# Designing a minibinder against a Centruroides GABARAP-like protein

The target was gamma-aminobutyric acid receptor-associated protein-like 2 isoform X1, from Centruroides.

Target sequence: MRQFYSIFQAGIHVLMWPKRDKSFLPNKYESKAFPAEWTIDQRKQESSNVRNRYPDRIPVIVEKAPHSSIPTIDKQKFLVPSEISMAQFMWIIRKRIQLSQEKAIFLFVGRVLPQSSSSMGEIYNAHKDEDGFLYVVYSGENTFGL

Starting binder: QNSPLAEELASLVELFLALIDAAGSDSDSDDDDDDDDDDDDDDDWFDIFFWVIDLAMELLKGGEDISEEDFRILIEFLRFFARRLRRQ

Here is the predicted structure of the unmutated complex.
Amino acid sequence: MRQFYSIFQAGIHVLMWPKRDKSFLPNKYESKAFPAEWTIDQRKQESSNVRNRYPDRIPVIVEKAPHSSIPTIDKQKFLVPSEISMAQFMWIIRKRIQLSQEKAIFLFVGRVLPQSSSSMGEIYNAHKDEDGFLYVVYSGENTFGL
Amino acid sequence: QNSPLAEELASLVELFLALIDAAGSDSDSDDDDDDDDDDDDDDDWFDIFFWVIDLAMELLKGGEDISEEDFRILIEFLRFFARRLRRQ
Repeated sequence: MRQFYSIFQAGIHVLMWPKRDKSFLPNKYESKAFPAEWTIDQRKQESSNVRNRYPDRIPVIVEKAPHSSIPTIDKQKFLVPSEISMAQFMWIIRKRIQLSQEKAIFLFVGRVLPQSSSSMGEIYNAHKDEDGFLYVVYSGENTFGL
Repeated sequence: QNSPLAEELASLVELFLALIDAAGSDSDSDDDDDDDDDDDDDDDWFDIFFWVIDLAMELLKGGEDISEEDFRILIEFLRFFARRLRRQ
């Protein structure tokens, strides 16, 4: 007899994006940045520890989109100053993977291409995962599901 | 020849290398504890600040085609970090 659940659900109906295909988005569950046996609580503790130790840094996990031909980055865990723009972070990733200037790169947070002028702190506050990390996916293609 | 942007970048890099070295982990300090229990926080986390320094050094040494835009981006990174140090 829990039919008044809808009152509290009114605020969350807007946010539920149907997630039926996890292979489309690289997800923290497929990430190799952390041991596979870590629970969500262990990830939360890690992000809390990092934020306490580096209060002016955003903990960012960077992964390559599956099936993208773009080069694989050799580091996944980044401490990024909150005032750095997404455009500046994109430039960092380009240089880390030695991507030539004429080749495209796209950085996704969830299913969104954030505005390049947004600060990483703003992006973190809006899109951080429940474990406290910001997951960023890079790809050489601007379309999903070709 | 003498690019003003390249000179400014080199000066900023030299400043930060000196600051890192001064704050650094040198210390043939005397051994004063026998505690064998090192929880190394391995630096699994890559701080962009140090990488920007390394990248700038590689670009300055390599003589590669460094676009004016790349110089400006690197200088803005290092100016940002310099401003934050002065606030501390």

All structures and binding changes described here were computed, and none was observed in an experiment.

## Target W91 and the binder's loop tryptophan

The first candidate combined binder mutations D70Q, I73V, L74K and F80Y, and was predicted to be severely damaging. No reliable complex emerged, so only the old contacts offered clues. All four positions lay in helix 3: D70 had hydrogen-bonded to target W91 and formed a salt bridge with target K95, I73 and L74 had rested against W91, and F80 had covered target P81, E83 and I84. Removing a negative charge and adding a positive one near K95 may have hurt. The starting design remained the incumbent.

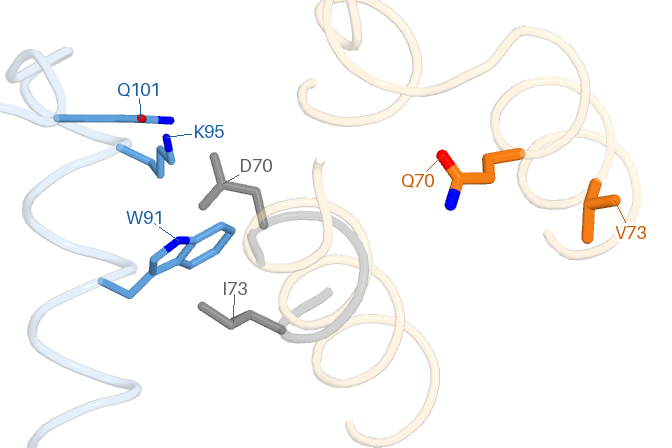
D70Q and I73V laid onto the earlier pose near target W91, K95 and Q101, with old side chains gray, new ones orange and target residues blue. These views use one predicted model apiece and draw its polar contacts as dashes; the text counts only contacts that most of the models share.

W45Y, I48L, W51D and I73T together were expected to reduce affinity sharply, again without a trustworthy structure. The binder's W45 had filled a pocket lined by target residues including V50, P59, I61, L79 and F133. Binder I48 had touched target F78, V80 and I92, while W51 met I92 and R96, and I73 met W91. With so much changed, no single mutation could be blamed.

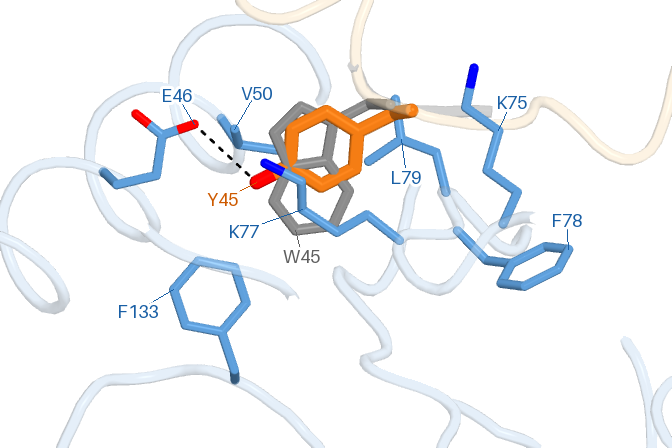
W45Y beside target E46, V50, K77, L79 and F133.

Pairing D41L with W45Y was predicted to be tolerated, though it did not displace the incumbent. The smaller tyrosine kept the hydrogen bond to target E46 but no longer reached F34, P59, I61 or F78. Binder L41 traded a salt bridge with target R53 for contact with N49 and V50. The binder also shifted, its D42 gaining a hydrogen bond to target Y54 and its D47 losing packing against L79, so gains may have offset losses.

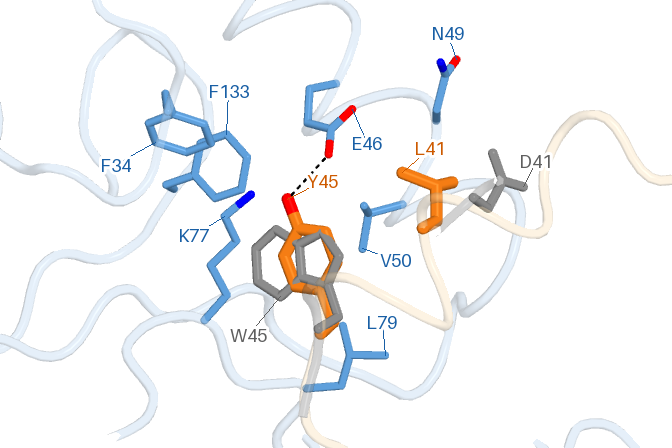
W45Y and D41L with target E46, N49, V50 and L79.

## The helical face and the adjoining loop

Next came W51D, L59F, I73T and F77I, a set expected to enhance affinity. In helix 2, D51 kept the tryptophan's contacts with target I92 and R96 and added a salt bridge to the arginine, while F59 reached target W91, which the leucine had not consistently done. In helix 3, T73 stayed against W91, and I77 retained target Q88, W91 and I92 while giving up I84. The new charge pair and aromatic contact were plausible contributors, although neither was isolated. Evidently W51D and I73T, both in the second candidate, could work in other company. All four were carried forward in the new incumbent.

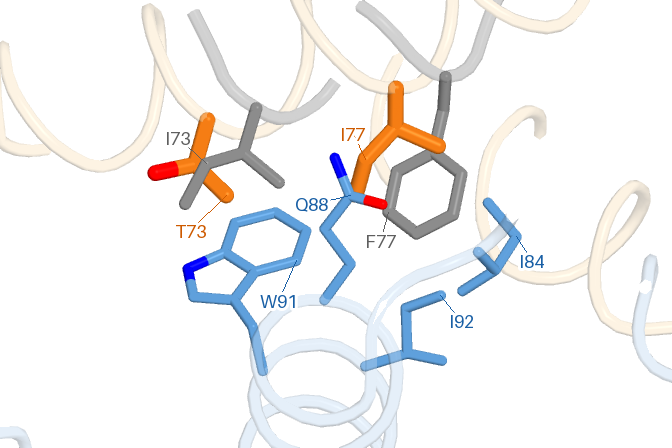
F77I and I73T against target I84, Q88, W91 and I92.

For W45Y with R84D, predicted affinity was essentially unchanged, and neither was kept. Tyrosine again held target E46 while falling short of P59, I61 and F78. In helix 3, the charge reversal exchanged a salt bridge with target E83 for one with R57, but put the aspartate near the target's own D56. Binder R87 took over the pairing with E83, perhaps cushioning the change.

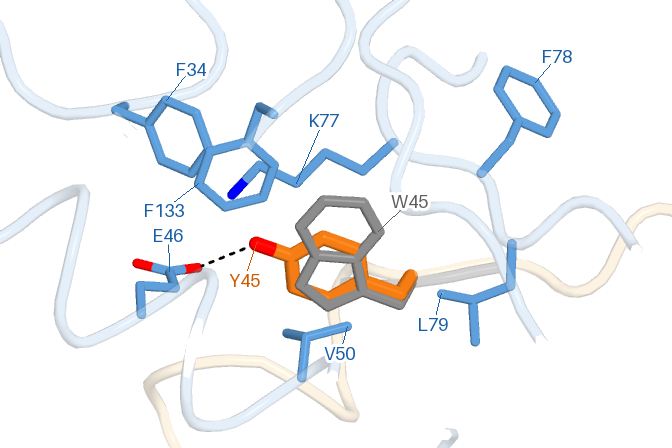
W45Y among target E46, V50, K77, F78 and F133.

The candidate carrying D43K and I48L was predicted to be damaging. Binder D43 had only grazed target K75, and the lysine found no lasting partner. At the start of helix 2, L48 preserved the backbone hydrogen bond to target L79 and most hydrophobic contacts, but lost P81. Isoleucine's branching may have fitted better, or a positive charge may have been unwelcome near the target's basic residues.

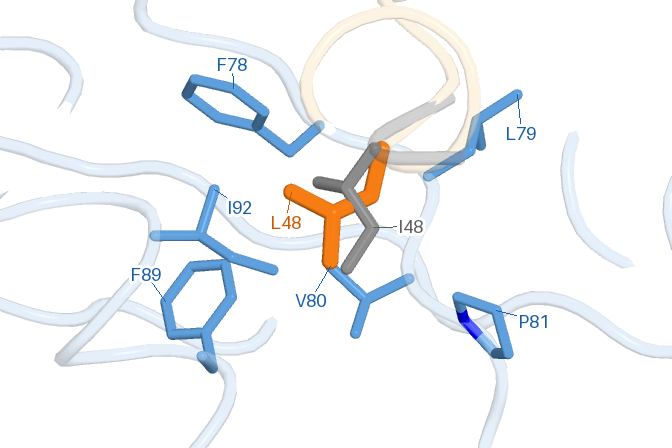
I48L next to target F78, L79, V80, P81 and I92.

L74I and F81V, both in helix 3, were expected to reduce affinity. I74 still met target W91, but the short valine scarcely reached target P81, where the phenylalanine had rested. Binder F59 also lost W91, and F80 lost P81 and I84, although F46 gained target R96. The spread of losses suggested that the helices sat less snugly.

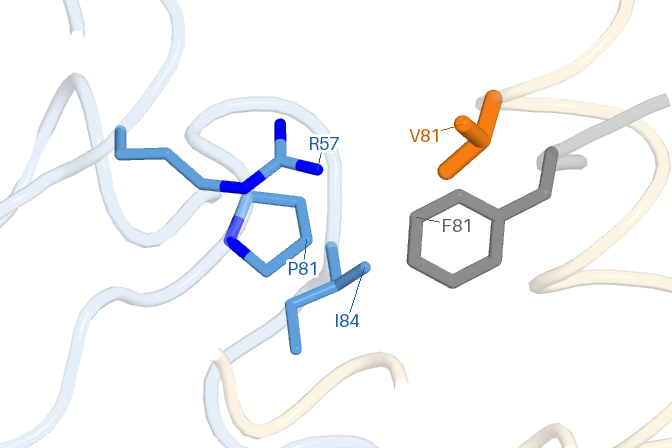
F81V near target R57, P81 and I84.

D41L returned alongside F80I, and the pair was predicted to be advantageous. Neither aspartate nor leucine at loop position 41 engaged the target consistently in this comparison, but nearby binder D43 gained a salt bridge with target R53. I80 kept target E83 and I84 while releasing P81. These modest changes did not clearly explain the gain. The candidate became the incumbent.

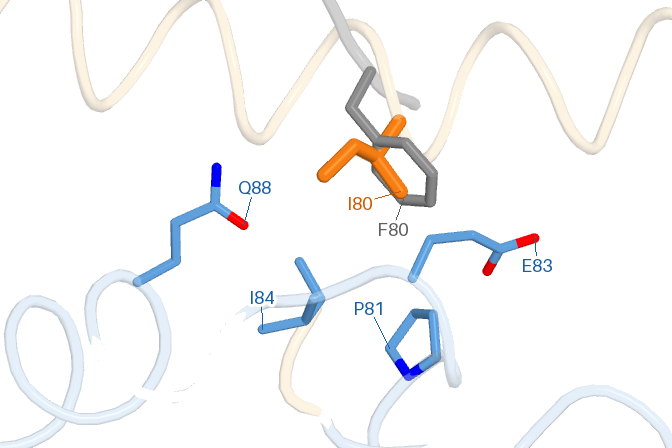
F80I beside target P81, E83, I84 and Q88.

## The binder's acids and the target's basic residues

A large drop in affinity was expected for D43E with D47N. Binder E43 lost the bridge to target R53 and only brushed K75. D47 had lain against target L79 and paired with R57, whereas the neutral asparagine kept just a faint contact with R57. The binder moved, and its I48 lost the backbone hydrogen bond to L79. These seemingly conservative mutations may have removed charge pairs that held the loop in register.

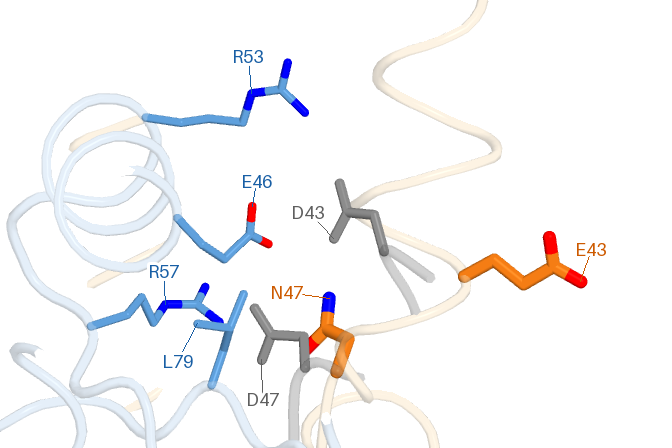
D47N and D43E with target E46, R53, R57 and L79.

Combining V52P with D70A was predicted to be highly damaging, and the binder could not be placed with any certainty. V52 had touched target I92 from helix 2, where proline risked distorting the backbone. Alanine could supply neither D70's hydrogen bond to target W91 nor its salt bridge with K95. Either mutation might have been responsible.

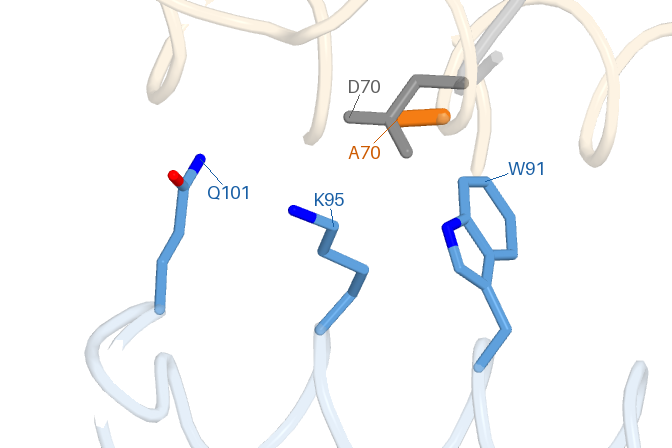
D70A near target W91, K95 and Q101.

Another candidate brought together W45F, D47F, D70P and E76W, and was expected to reduce affinity greatly. It yielded no dependable structure. The mutations shrank the ring in the target's V50 pocket, removed the acids that had paired with target R57 and K95, and put a proline in helix 3. Binder E76 had made only glancing contact with target Q88, so there was little evidence of a site for tryptophan.

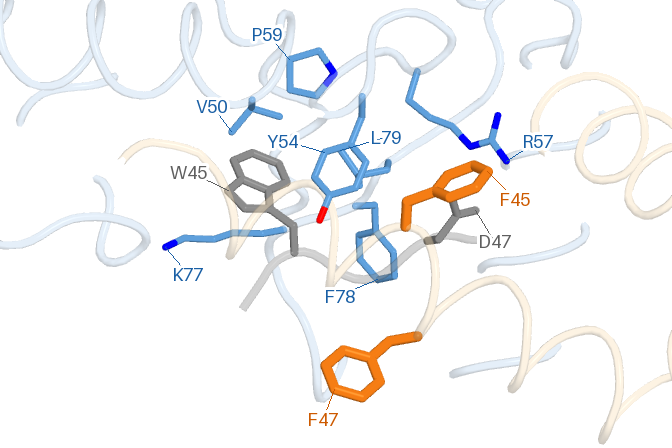
W45F and D47F laid onto the earlier pose, with target V50, R57, P59 and L79.

With D47E, F59Y, D70I and E76F, the prediction was again severe damage and an uncertain binding mode. Glutamate preserved the charge that had faced target R57 but lengthened its reach, tyrosine added a hydroxyl to a ring that had met W91, and F76 replaced a marginal contact with Q88. Isoleucine could not reproduce D70's polar bonds, making it a reasonable but unproven suspect.

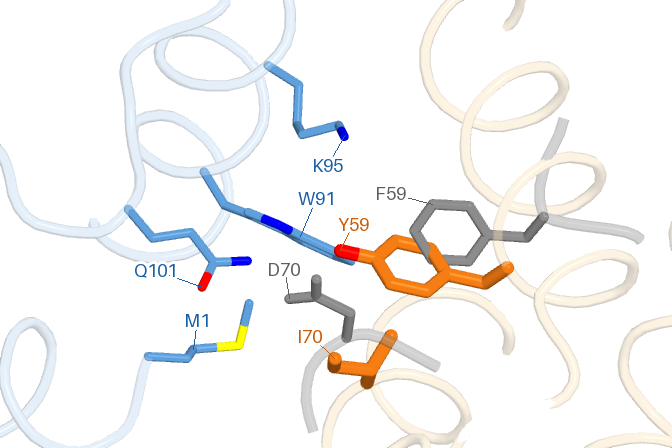
D70I and F59Y around target W91, K95 and Q101.

D42E, D43N, D47F and I48D were jointly expected to reduce affinity substantially. Binder E42 picked up the bridge to target R53 that N43 gave up, but F47 lost both R57 and L79. D48 abandoned target F78, V80 and P81 along with the backbone bond to L79, probably because a carboxylate suited that hydrophobic patch poorly. Farther along helix 2, D51 gained a bridge to target K75 but lost packing against R96, and V52 left I92.

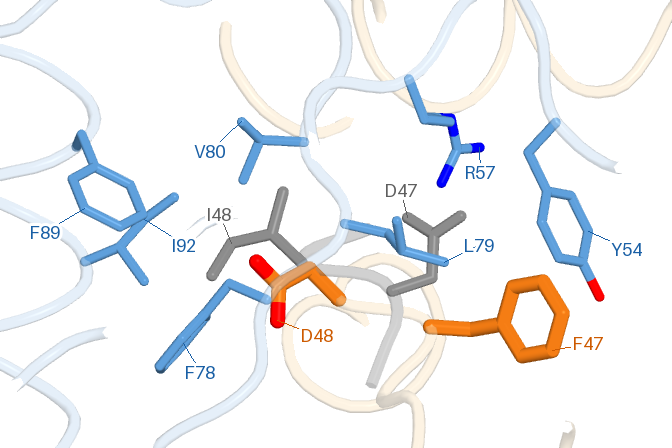
I48D and D47F with target R57, F78, L79 and V80.

## The target's strand edge and flanking charges

The loop mutations D42E and F46Y were predicted to be tolerated, with no gain over the incumbent. Binder Y46 reproduced the phenylalanine's contacts with target K75 and F78 and its backbone hydrogen bonds to K77 and L79, suggesting room for a hydroxyl. Position 42 went from skimming target K77 to skimming R53 and Y54. Binder D43 lost its bridge to R53, apparently at little cost.

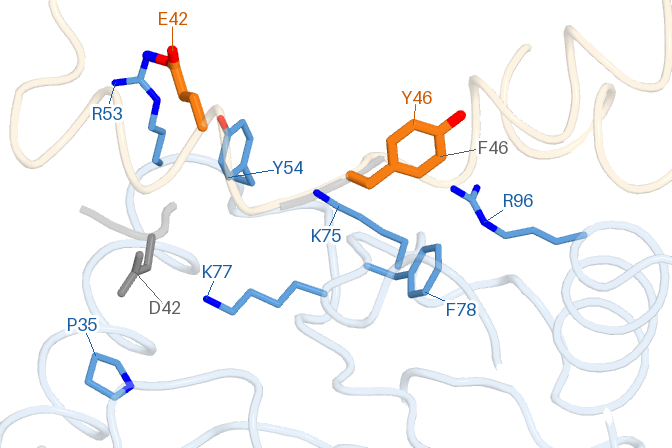
F46Y and D42E near target R53, Y54, K75, K77 and F78.

A82E plus R84K, in helix 3, was expected to enhance affinity. Position 82 had no persistent target contact before or after. Binder K84 kept the salt bridge to target E83 and added packing against P81 and E83, while remaining near the similarly charged R57. It lost arginine's bridge to D56, and binder D43 lost its bridge to R53. The slimmer lysine may have nestled in better, but the contacts left the gain partly unexplained. Both mutations entered the incumbent.

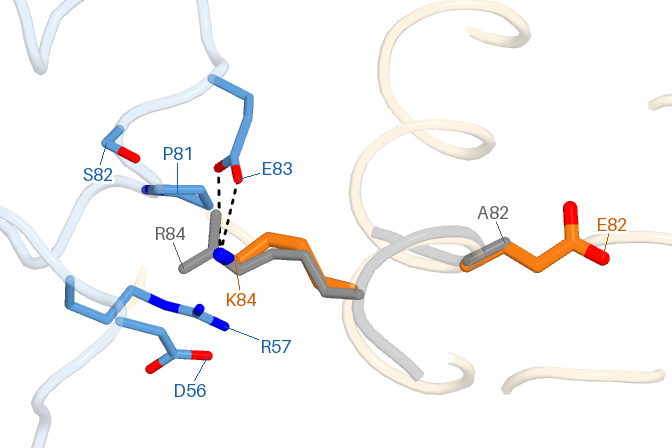
R84K and A82E beside target D56, R57, P81 and E83.

F59K with D70F was predicted to be strongly damaging. Binder K59 lost contact with target W91, and D47 slipped off L79. F70 lay against W91 and K95 but formed neither the hydrogen bond nor the salt bridge, suggesting that bulk there was a poor substitute for charge.

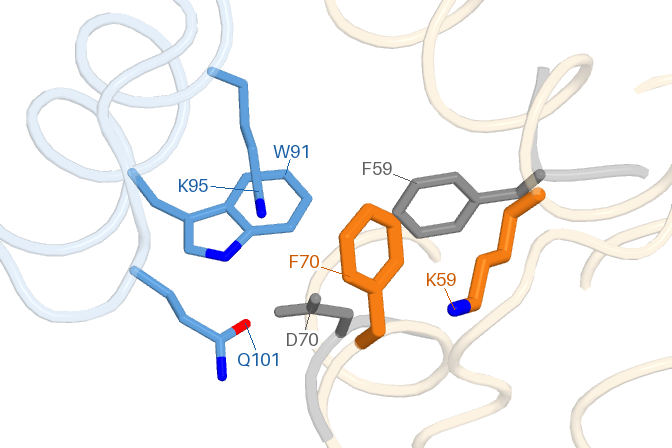
D70F and F59K with target W91, K95 and Q101.

D39S, F46Y, D47F and D70S together were expected to reduce affinity steeply. Binder position 39 stayed clear of the target, and Y46 kept the usual contacts. F47 touched target Y54 and L79 but lost the R57 bridge, while S70 hardly reached W91 or K95. Although binder K84 gained a bridge to target D56, losing the charges at 47 and 70 seemed the likeliest explanation. The incumbent stood.

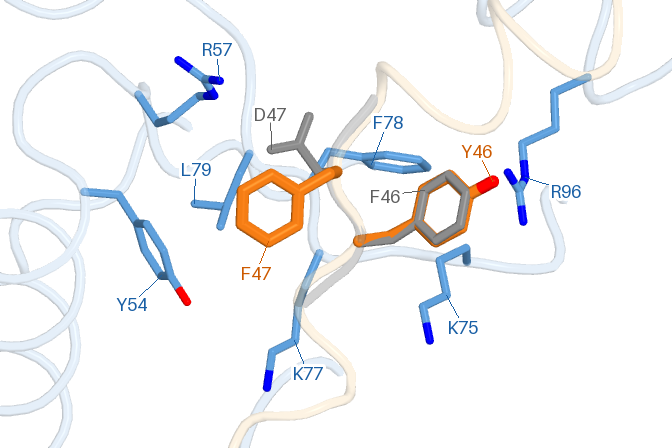
F46Y and D47F among target Y54, R57, K75, F78 and L79.

## The whole interface

The best design carried D41L, W51D, L59F, I73T, F77I, F80I, A82E and R84K. It was predicted to bind far better than the start, with a confidently modelled interface in which its L41 rested against target R53 and Y54.

Final binder: QNSPLAEELASLVELFLALIDAAGSDSDSDDDDDDDDDDDLDDDWFDIFFDVIDLAMEFLKGGEDISEEDFRTLIEILRIFERKLRRQ

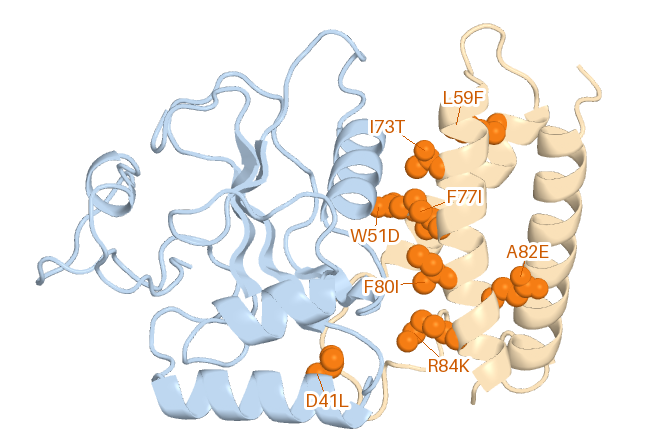
The final complex, with the target pale blue, the binder pale orange and side chains that differ from the start as orange spheres.

For this target, the predictions favored a binder loop running along target K77 to L79, secured by backbone hydrogen bonds from positions 46 and 48. They favored a large aromatic at 45 in the V50 pocket (tryptophan, with tyrosine tolerated), phenylalanine or tyrosine at 46, and isoleucine at 48. On the helices, the preferred set was F59, T73, L74 and I77 around target W91, with I80, F81 and K84 along target P81 to I84.

They also favored binder aspartates at 47, 51 and 70, facing target R57, R96 and K95 respectively. Every candidate that replaced D47 or D70 had much weaker predicted binding, although each carried other mutations too. The changes to avoid, on this computed evidence, were removing those two acids, putting a charge at 48 or 59, shrinking F81, and introducing proline into the contacting helices.